Changing a nanobody against a hemerythrin-like protein

The target is a hemerythrin-like domain-containing protein from Alphaproteobacteria.

Target sequence: MRISNTNSLRPTQGPGDARGKGPAMKDLPETDVPQETGALIDHILTRYHEMHREDLASLVLLADRVERVHADDPEAPTGLAAAIRTLAGEMEDHMMKEEMILFPAMRAGGGPGIEHPIAVMRADHDDHAENIALIRRLTCDLTPPEHACGSWRSLYGGLTTLFDDLGAHIALENNVLFPRFEQA

Starting nanobody, numbered sequentially along the chain: QVQLVESGGGSVQAGGSLRLSCAASGSTSDIAVMGWFRQAPGKEREGVAALFIGFGGTYYADSVKGRFTVSLDNAKNTVYLQMNSLKPEDTALYYCAAETDSSFFLPTPSSYQYWGQGTQVTVSA

This is the structural model for those sequences.
């Protein structure tokens, strides 16, 4: 018996959702971001840093379960939980540098030479892109096979949402926040 | 090629103040960050405070925020740790550290190449 895939259990964060002019105060579009640096930093911390930690923690556990349950499936994403752990570790180190040192300095108006730690943060963002590319290769670009169970589909849907959020987060830092402190 | 000499340690009563100094010599123009670390008996060395040269970013451990202040005298190549409202749990051997790598790291002991010999701070209840 062939089961057609009509499952829409995990909506993705599409560009329209993230960039819409809805009533949600925590989804600021690029063109309407706050001019005040402190408010922008607060938004990044609550909308992205807090959410990434929660999402990565749950996705690691879900990936472990999917790999265990489907160990004999040749399409199972072998190595995915390890790849998510690597991303989580690098993101935690990156976010801690921002939260404990860089963002407080930015709230205080920055200072001479702040472009150097900013350059390190930009390089970290490139490293995240490499980890994301690996995860997309392990998951056939986050495309579950037709026979994938609900947990498997939830895992790939959750990763899709996380990667959309990471893209928006990095864009906000690279294109809006960091340029306020870089000369030239 | 950087040498660090701490001074200013001693014994004080709880609620008192001390000021530690760390004089740097040698290739001091290469220093990117200077930090203060401490180690109590039976505990791991922990970061207390740091100052990033140039942009002036500072780091403070949560246990010392609002009580300790790190500052720099560029002319003397000396970093200070002003310790106010001292508590018995601040008792430790305090180390100055410096790093010349311009990479931006969290201040952990493994991030630093150059260390002073340490100065003892003892806070009586």
């Amino acid at each position: 018996m062939r089961i057609s895939n009509t499952n829409s259990l995990r909506p993705t964060q599409g560009p329209g959702d993230a960039r819409g002019k809805g009533p949600a105060m925590k989804d600021l579009p690029e063109t309407d971001v706050p001019q005040e640096t402190g408010a922008l930093i607060d938004h990044i911390l609550t909308r992205y840093h807090e959410m990434h930690r929660e999402d990565l923690a749950s996705l690691v556990l879900l990936a472990d379960r999917v790999e265990r349950v489907h160990a004999d499936d040749p399409e199972a994403p072998t190595g995915l939980a390890a790849a998510i752990r690597t991303l989580a570790g690098e993101m935690e180190d990156h976010m801690m540098k921002e939260e404990m040192i860089l963002f407080p300095a930015m709230r205080a108006g920055g200072g001479p030479g702040i472009e150097h730690p900013i350059a390190v943060m930009r390089a970290d963002h490139d490293d995240h892109a490499e980890n994301i590319a690996l995860i997309r290769r392990l998951t056939c670009d986050l495309t579950p096979p037709e026979h994938a169970c609900g947990s498997w589909r939830s895992l790939y849907g959750g990763l899709t949402t996380l990667f959309d959020d990471l893209g928006a987060h990095i864009a906000l830092e690279n294109n809006v926040l960091f340029p306020r402190f870089e000369q030239a | 090629q950087v040498q660090l000499v701490e001074s200013g340690g001693g014994s004080v009563q709880a609620g008192g103040s001390l000021r530690l100094s760390c004089a740097a010599s040698g290739s001091t123009s290469d220093i990117a960050v200077m930090g203060w670390f401490r180690q109590a008996p039976g505990k791991e060395r922990e970061g207390v405070a740091a100052l990033f040269i140039g942009f002036g970013g500072t780091y403070y451990a949560d246990s010392v925020k609002g009580r300790f202040t790190v500052s720099l005298d560029n002319a003397k190549n000396t970093v200070y740790l002003q310790m106010n409202s001292l508590k018995p749990e601040d008792t430790a051997l305090y180390y100055c550290a410096a790093e010349t790598d311009s990479s931006f790291f969290l201040p952990t002991p493994s991030s630093y190449q150059y260390w002073g010999q340490g100065t003892q701070v003892t806070v009586s209840a």

Nothing here is measured in the laboratory; all structures and effects on binding are computed predictions.

How does F52->M + L106->I affect the starting nanobody?

Prediction: It ranks far worse, and the starting design remains the incumbent. There, F52 in CDR2 rests against target I101, and L106 in CDR3 against target M96 and K97. The mutant cannot be placed reliably. Both replacements are hydrophobic, which suggests that shape matters too, but neither can be blamed alone.

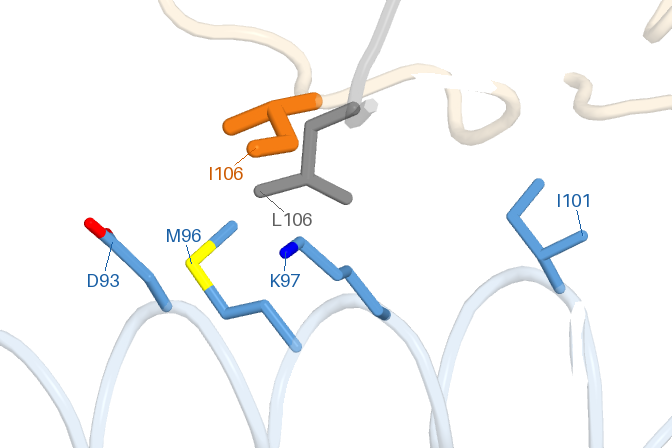
L106->I with the old side chain in gray, the new in orange, and target D93, M96, K97 and I101 in blue. In every panel, a dashed line is a polar contact in that particular model; only those that persist from model to model count as bonds in the text.

What happens with P107->W in CDR3?

Prediction: The mutant is far less likely to bind, by the model. The proline only grazes target I101, yet tryptophan leaves no dependable binding arrangement. Proline's rigidity may shape the loop, or the large indole may not fit.

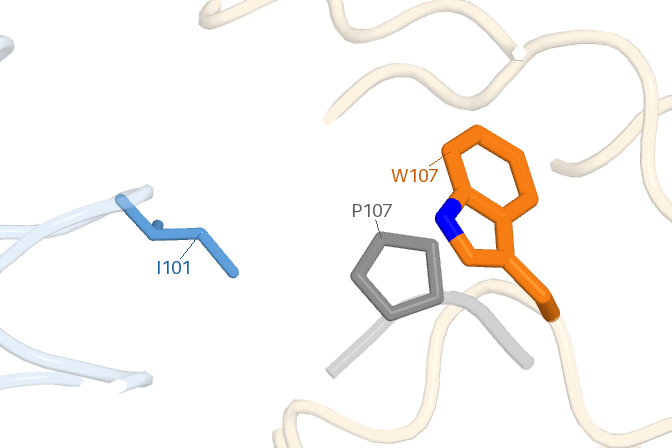
P107->W beside target I101.

Does Q113->D make a difference?

Prediction: Predicted binding is essentially unchanged, and Q113 stays. Neither side chain at this CDR3 position holds a contact with the target. Binder L106 loses its contact with target M96, at no evident cost.

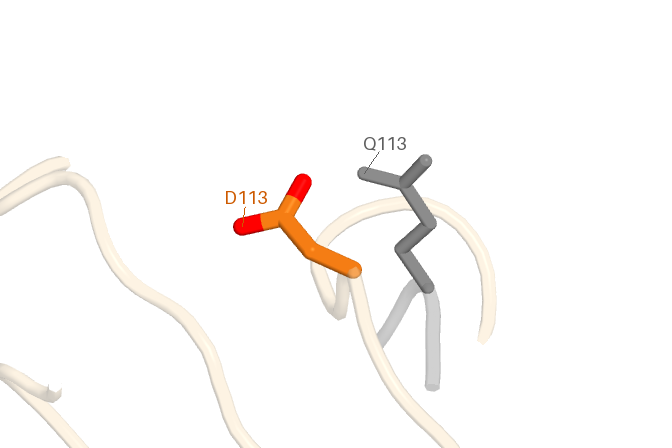
Q113->D, with no target residue near enough to draw.

How does F52->Y fare?

Prediction: It ranks better and becomes the incumbent. Tyrosine lies against target I101 as phenylalanine does, keeping an aromatic ring on a hydrophobic side chain. The added hydroxyl may suit a partly exposed position, though no new contact explains the gain.

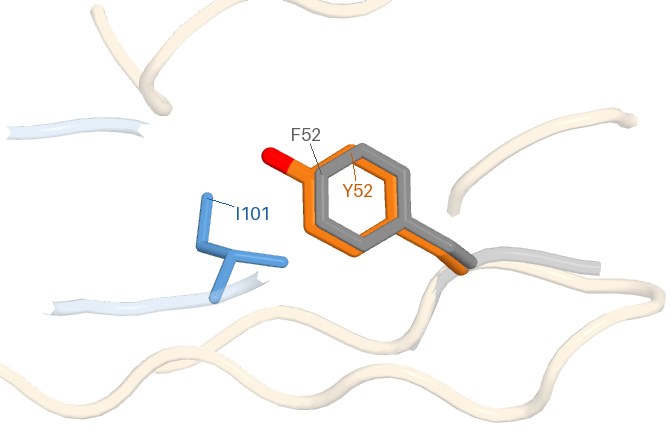
F52->Y next to target I101.

What follows from F105->R + P109->E in CDR3?

Prediction: The pair is expected to enhance affinity, and both changes are carried forward. F105 brushes target K97, while R105 brushes K97 and I101; position 109 has no lasting contact in either form. Binder F55 trades target G111 for G113 and loses its backbone hydrogen bond to target P112. Charged residues may suit these lightly engaged positions, but this mutant cannot separate their contributions.

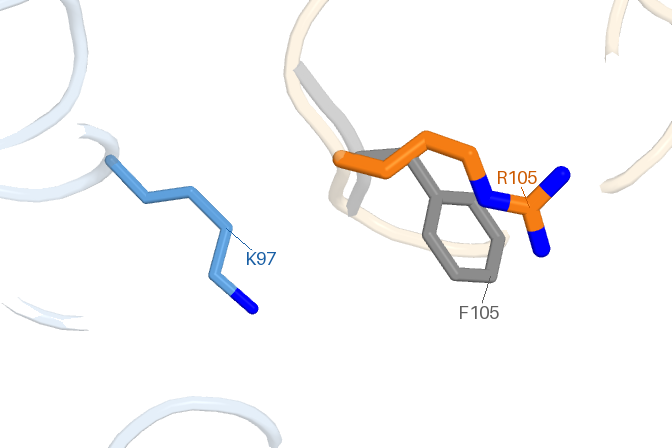
F105->R near target K97.

What does R105->F do, with E109 still in place?

Prediction: It is far inferior by the score, so R105 stays. Phenylalanine skims only target K97, and binder F104 loses target L102. Binder F55 regains target G111 and the hydrogen bond to P112, which evidently do not compensate. This reversal shows that arginine matters in this background, perhaps because it tolerates solvent better or balances the charge of binder E109.

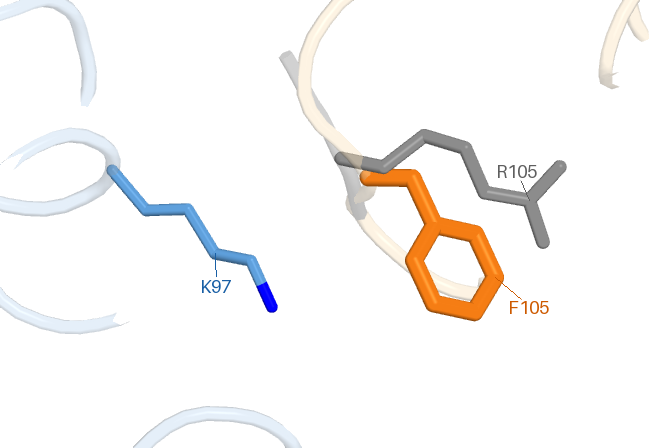
R105->F near target K97.

Where does T58->V in CDR2 rank?

Prediction: It is about level with the incumbent and is not adopted. Threonine and valine are similar in shape and both only graze target M100 and I101, so the hydroxyl seems to matter little.

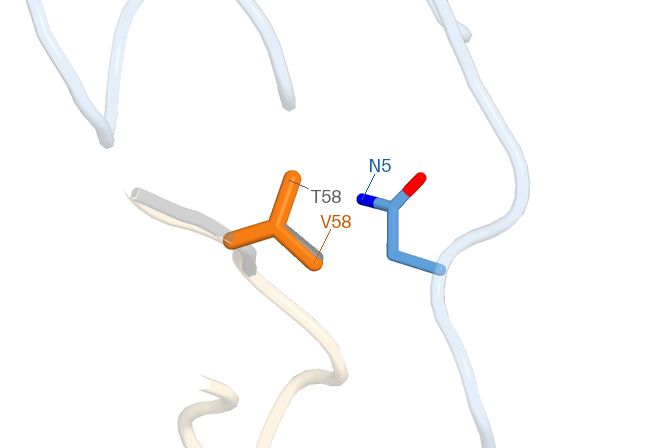
T58->V with target N5, the old binder superimposed on the new pose.

What is the effect of Y52->K + G54->S?

Prediction: Predicted binding is greatly reduced. In the incumbent, Y52 meets target I101 and G54 lightly touches target P112 and G113; the mutant's placement is uncertain. Lysine may be a poor partner for isoleucine, and serine may restrict a turn that needs glycine. Either or both could be responsible.

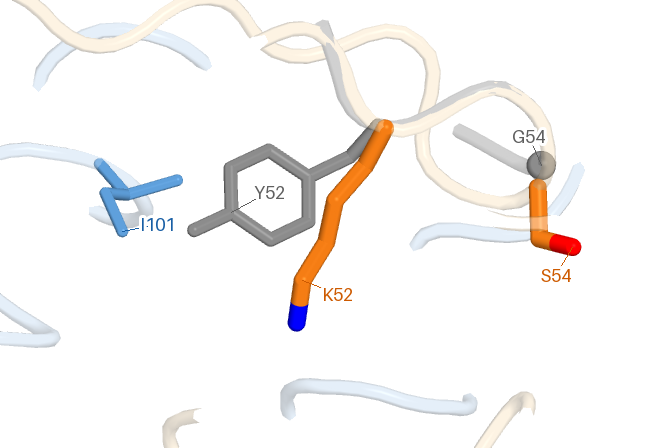
Y52->K + G54->S overlaid on the earlier pose, with target I101.

How does S102->A in CDR3 compare?

Prediction: It ranks worse, and serine is retained. Neither residue engages the target consistently, so the contacts do not explain the drop. The serine hydroxyl might help support the loop.

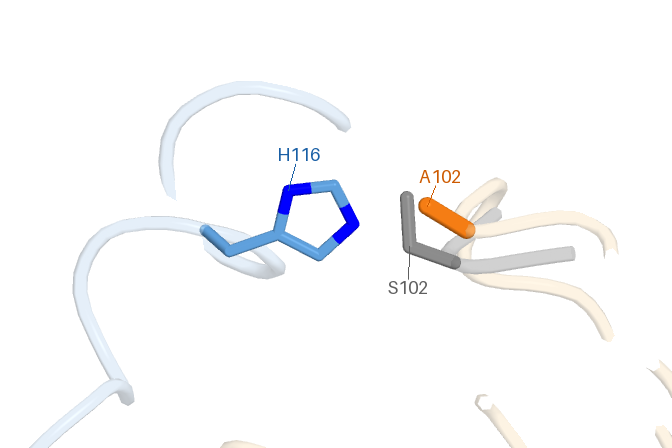
S102->A with target H116.

What comes of F55->G + R105->E?

Prediction: Together they are expected to reduce affinity sharply, and no trustworthy complex emerges. Glycine removes the CDR2 ring that nestles among target I101, A105, G113, I114 and P117. Glutamate reverses the charge at a position bordering target K97 and I101. Lost hydrophobic packing is a plausible cause, but position 105 is also sensitive, so the blame cannot be divided.

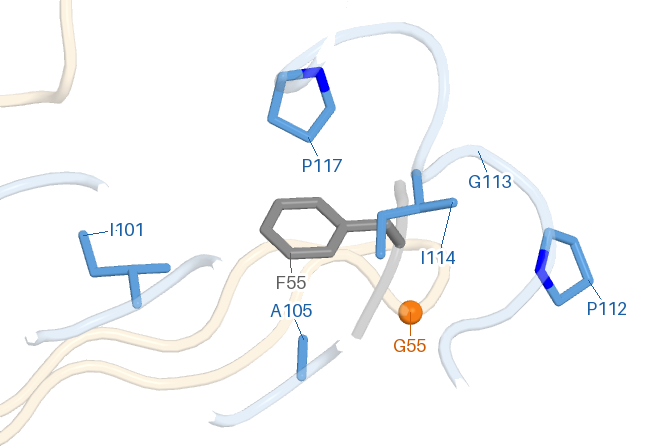
F55->G overlaid on the earlier pose, with target I101, A105, P112, G113, I114 and P117.

What about Y52->I + T58->V?

Prediction: By the model, this mutant is much less likely to bind. The incumbent's Y52 leans on target I101 and its T58 skims M100 and I101, whereas the mutant finds no settled position. Since T58->V alone is about neutral, Y52->I is the likelier cause. A branched aliphatic side chain apparently cannot replace the flat ring.

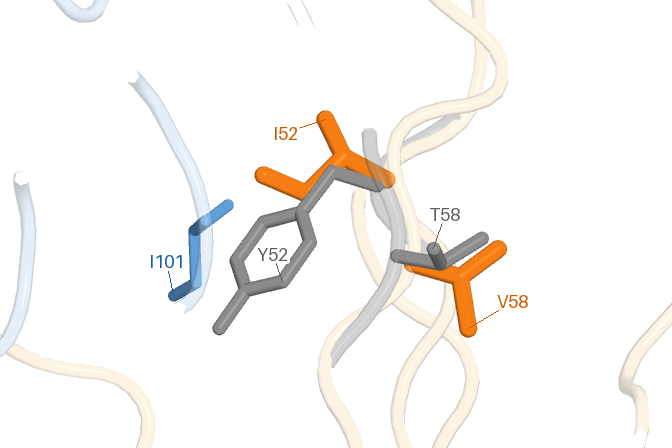
Y52->I + T58->V placed on the earlier pose, with target I101.

How does the model judge Y59->E?

Prediction: It ranks far below the incumbent. Y59 in CDR2 covers target M100 and I101, and with glutamate the model cannot place the nanobody with confidence. A carboxylate probably makes a poor substitute for a ring against these nonpolar side chains.

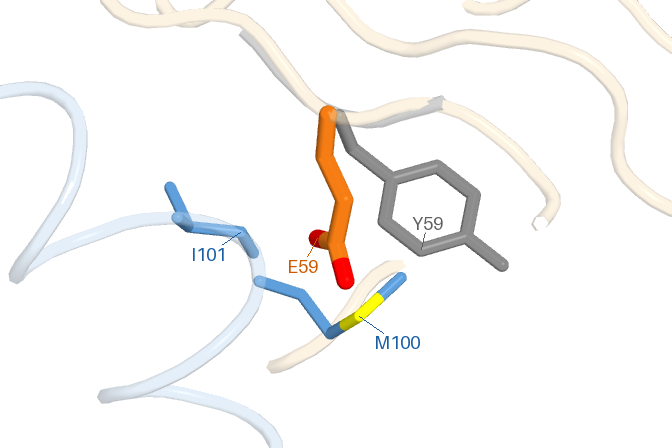
Y59->E superimposed on the earlier pose, with target M100 and I101.

Does S111->N in CDR3 alter anything?

Prediction: Predicted binding is improved, making this the incumbent. Neither serine nor asparagine keeps a contact with the target, so the interface offers no explanation. An effect on the loop's own conformation is possible.

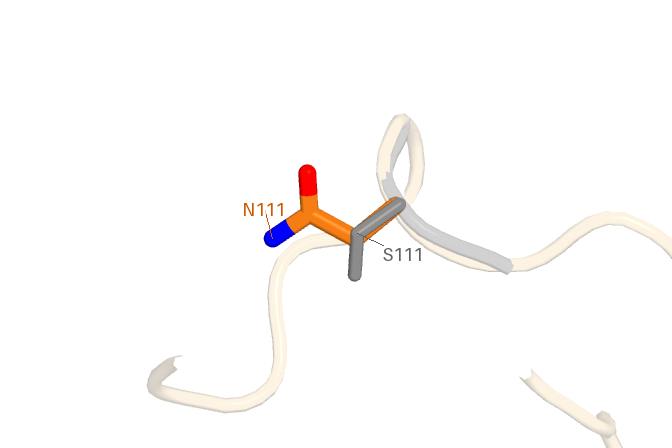
S111->N with the old binder overlaid on the new pose and no target residue near enough to draw.

What results from Y52->F + L106->D?

Prediction: The mutant is far inferior by the score, with no reliable bound arrangement. In the incumbent, Y52 contacts target I101, and L106 contacts target M96 and K97. Phenylalanine at 52 gives up an earlier gain but supports a defined interface in the starting design. Suspicion therefore falls more on aspartate, a short, charged replacement for leucine beside methionine, although it is not tested alone.

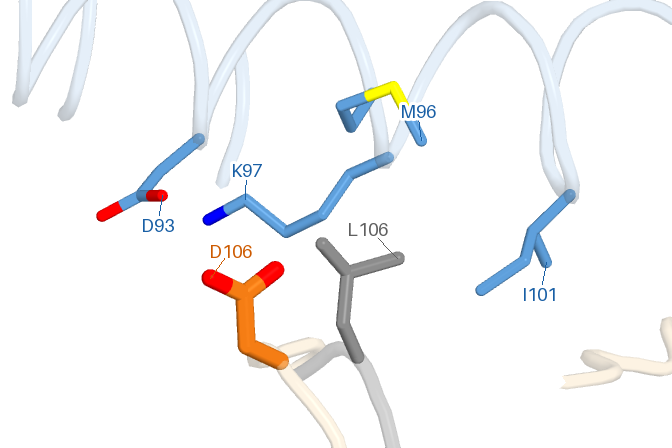
L106->D with target D93, M96, K97 and I101.

How does G56->I in CDR2 turn out?

Prediction: It ranks far worse and is dropped. Glycine has no persistent target contact, while isoleucine brushes target A105 and P112, and binder L106 gains target I101. These added contacts do not explain the loss; a bulky residue may strain the turn beside binder F55.

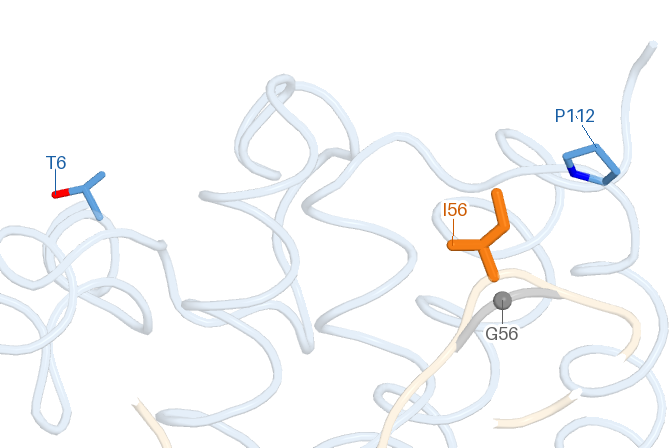
G56->I with target T6 and P112.

Which design ranks best overall?

The nanobody carrying F52->Y + F105->R + P109->E + S111->N ranks far better than the start, and its interface is predicted with confidence.

Final sequence: QVQLVESGGGSVQAGGSLRLSCAASGSTSDIAVMGWFRQAPGKEREGVAALYIGFGGTYYADSVKGRFTVSLDNAKNTVYLQMNSLKPEDTALYYCAAETDSSFRLPTESNYQYWGQGTQVTVSA

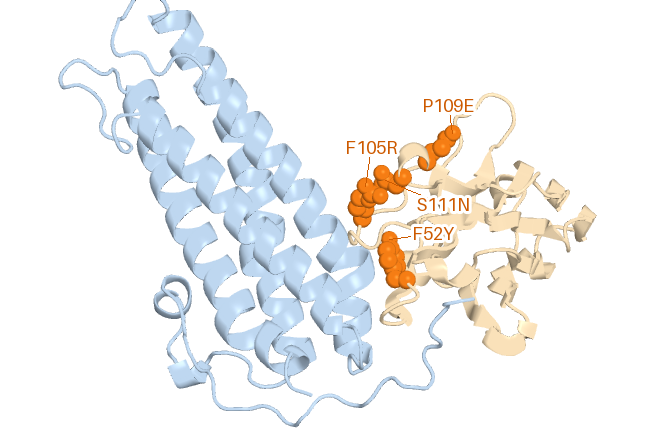
The whole final complex, with the target pale blue, the binder pale orange and side chains that differ from the start as orange spheres.

What does this target want from a binder?

The predictions favor aromatic and hydrophobic side chains gathered around target I101, on a largely helical surface. From CDR2, Y52 meets target I101, Y59 covers M100 and I101, and F55 spans I101, A105, G113, I114 and P117. From CDR3, F104 lies against target K97, I101, P117, V120 and M121, and L106 against M96 and K97. The case for F104 rests on contacts alone, since it is never changed.

The model prefers tyrosine at binder position 52, arginine over phenylalanine at 105 when E109 is present, and asparagine over serine at 111. It disfavors mutants that remove the rings at 52, 55 or 59, replace L106, or put charges at 52, 59 or 106, though much of that evidence comes from paired changes. It also favors keeping binder G56, S102 and P107, which hardly engage the target but may hold the loops in shape.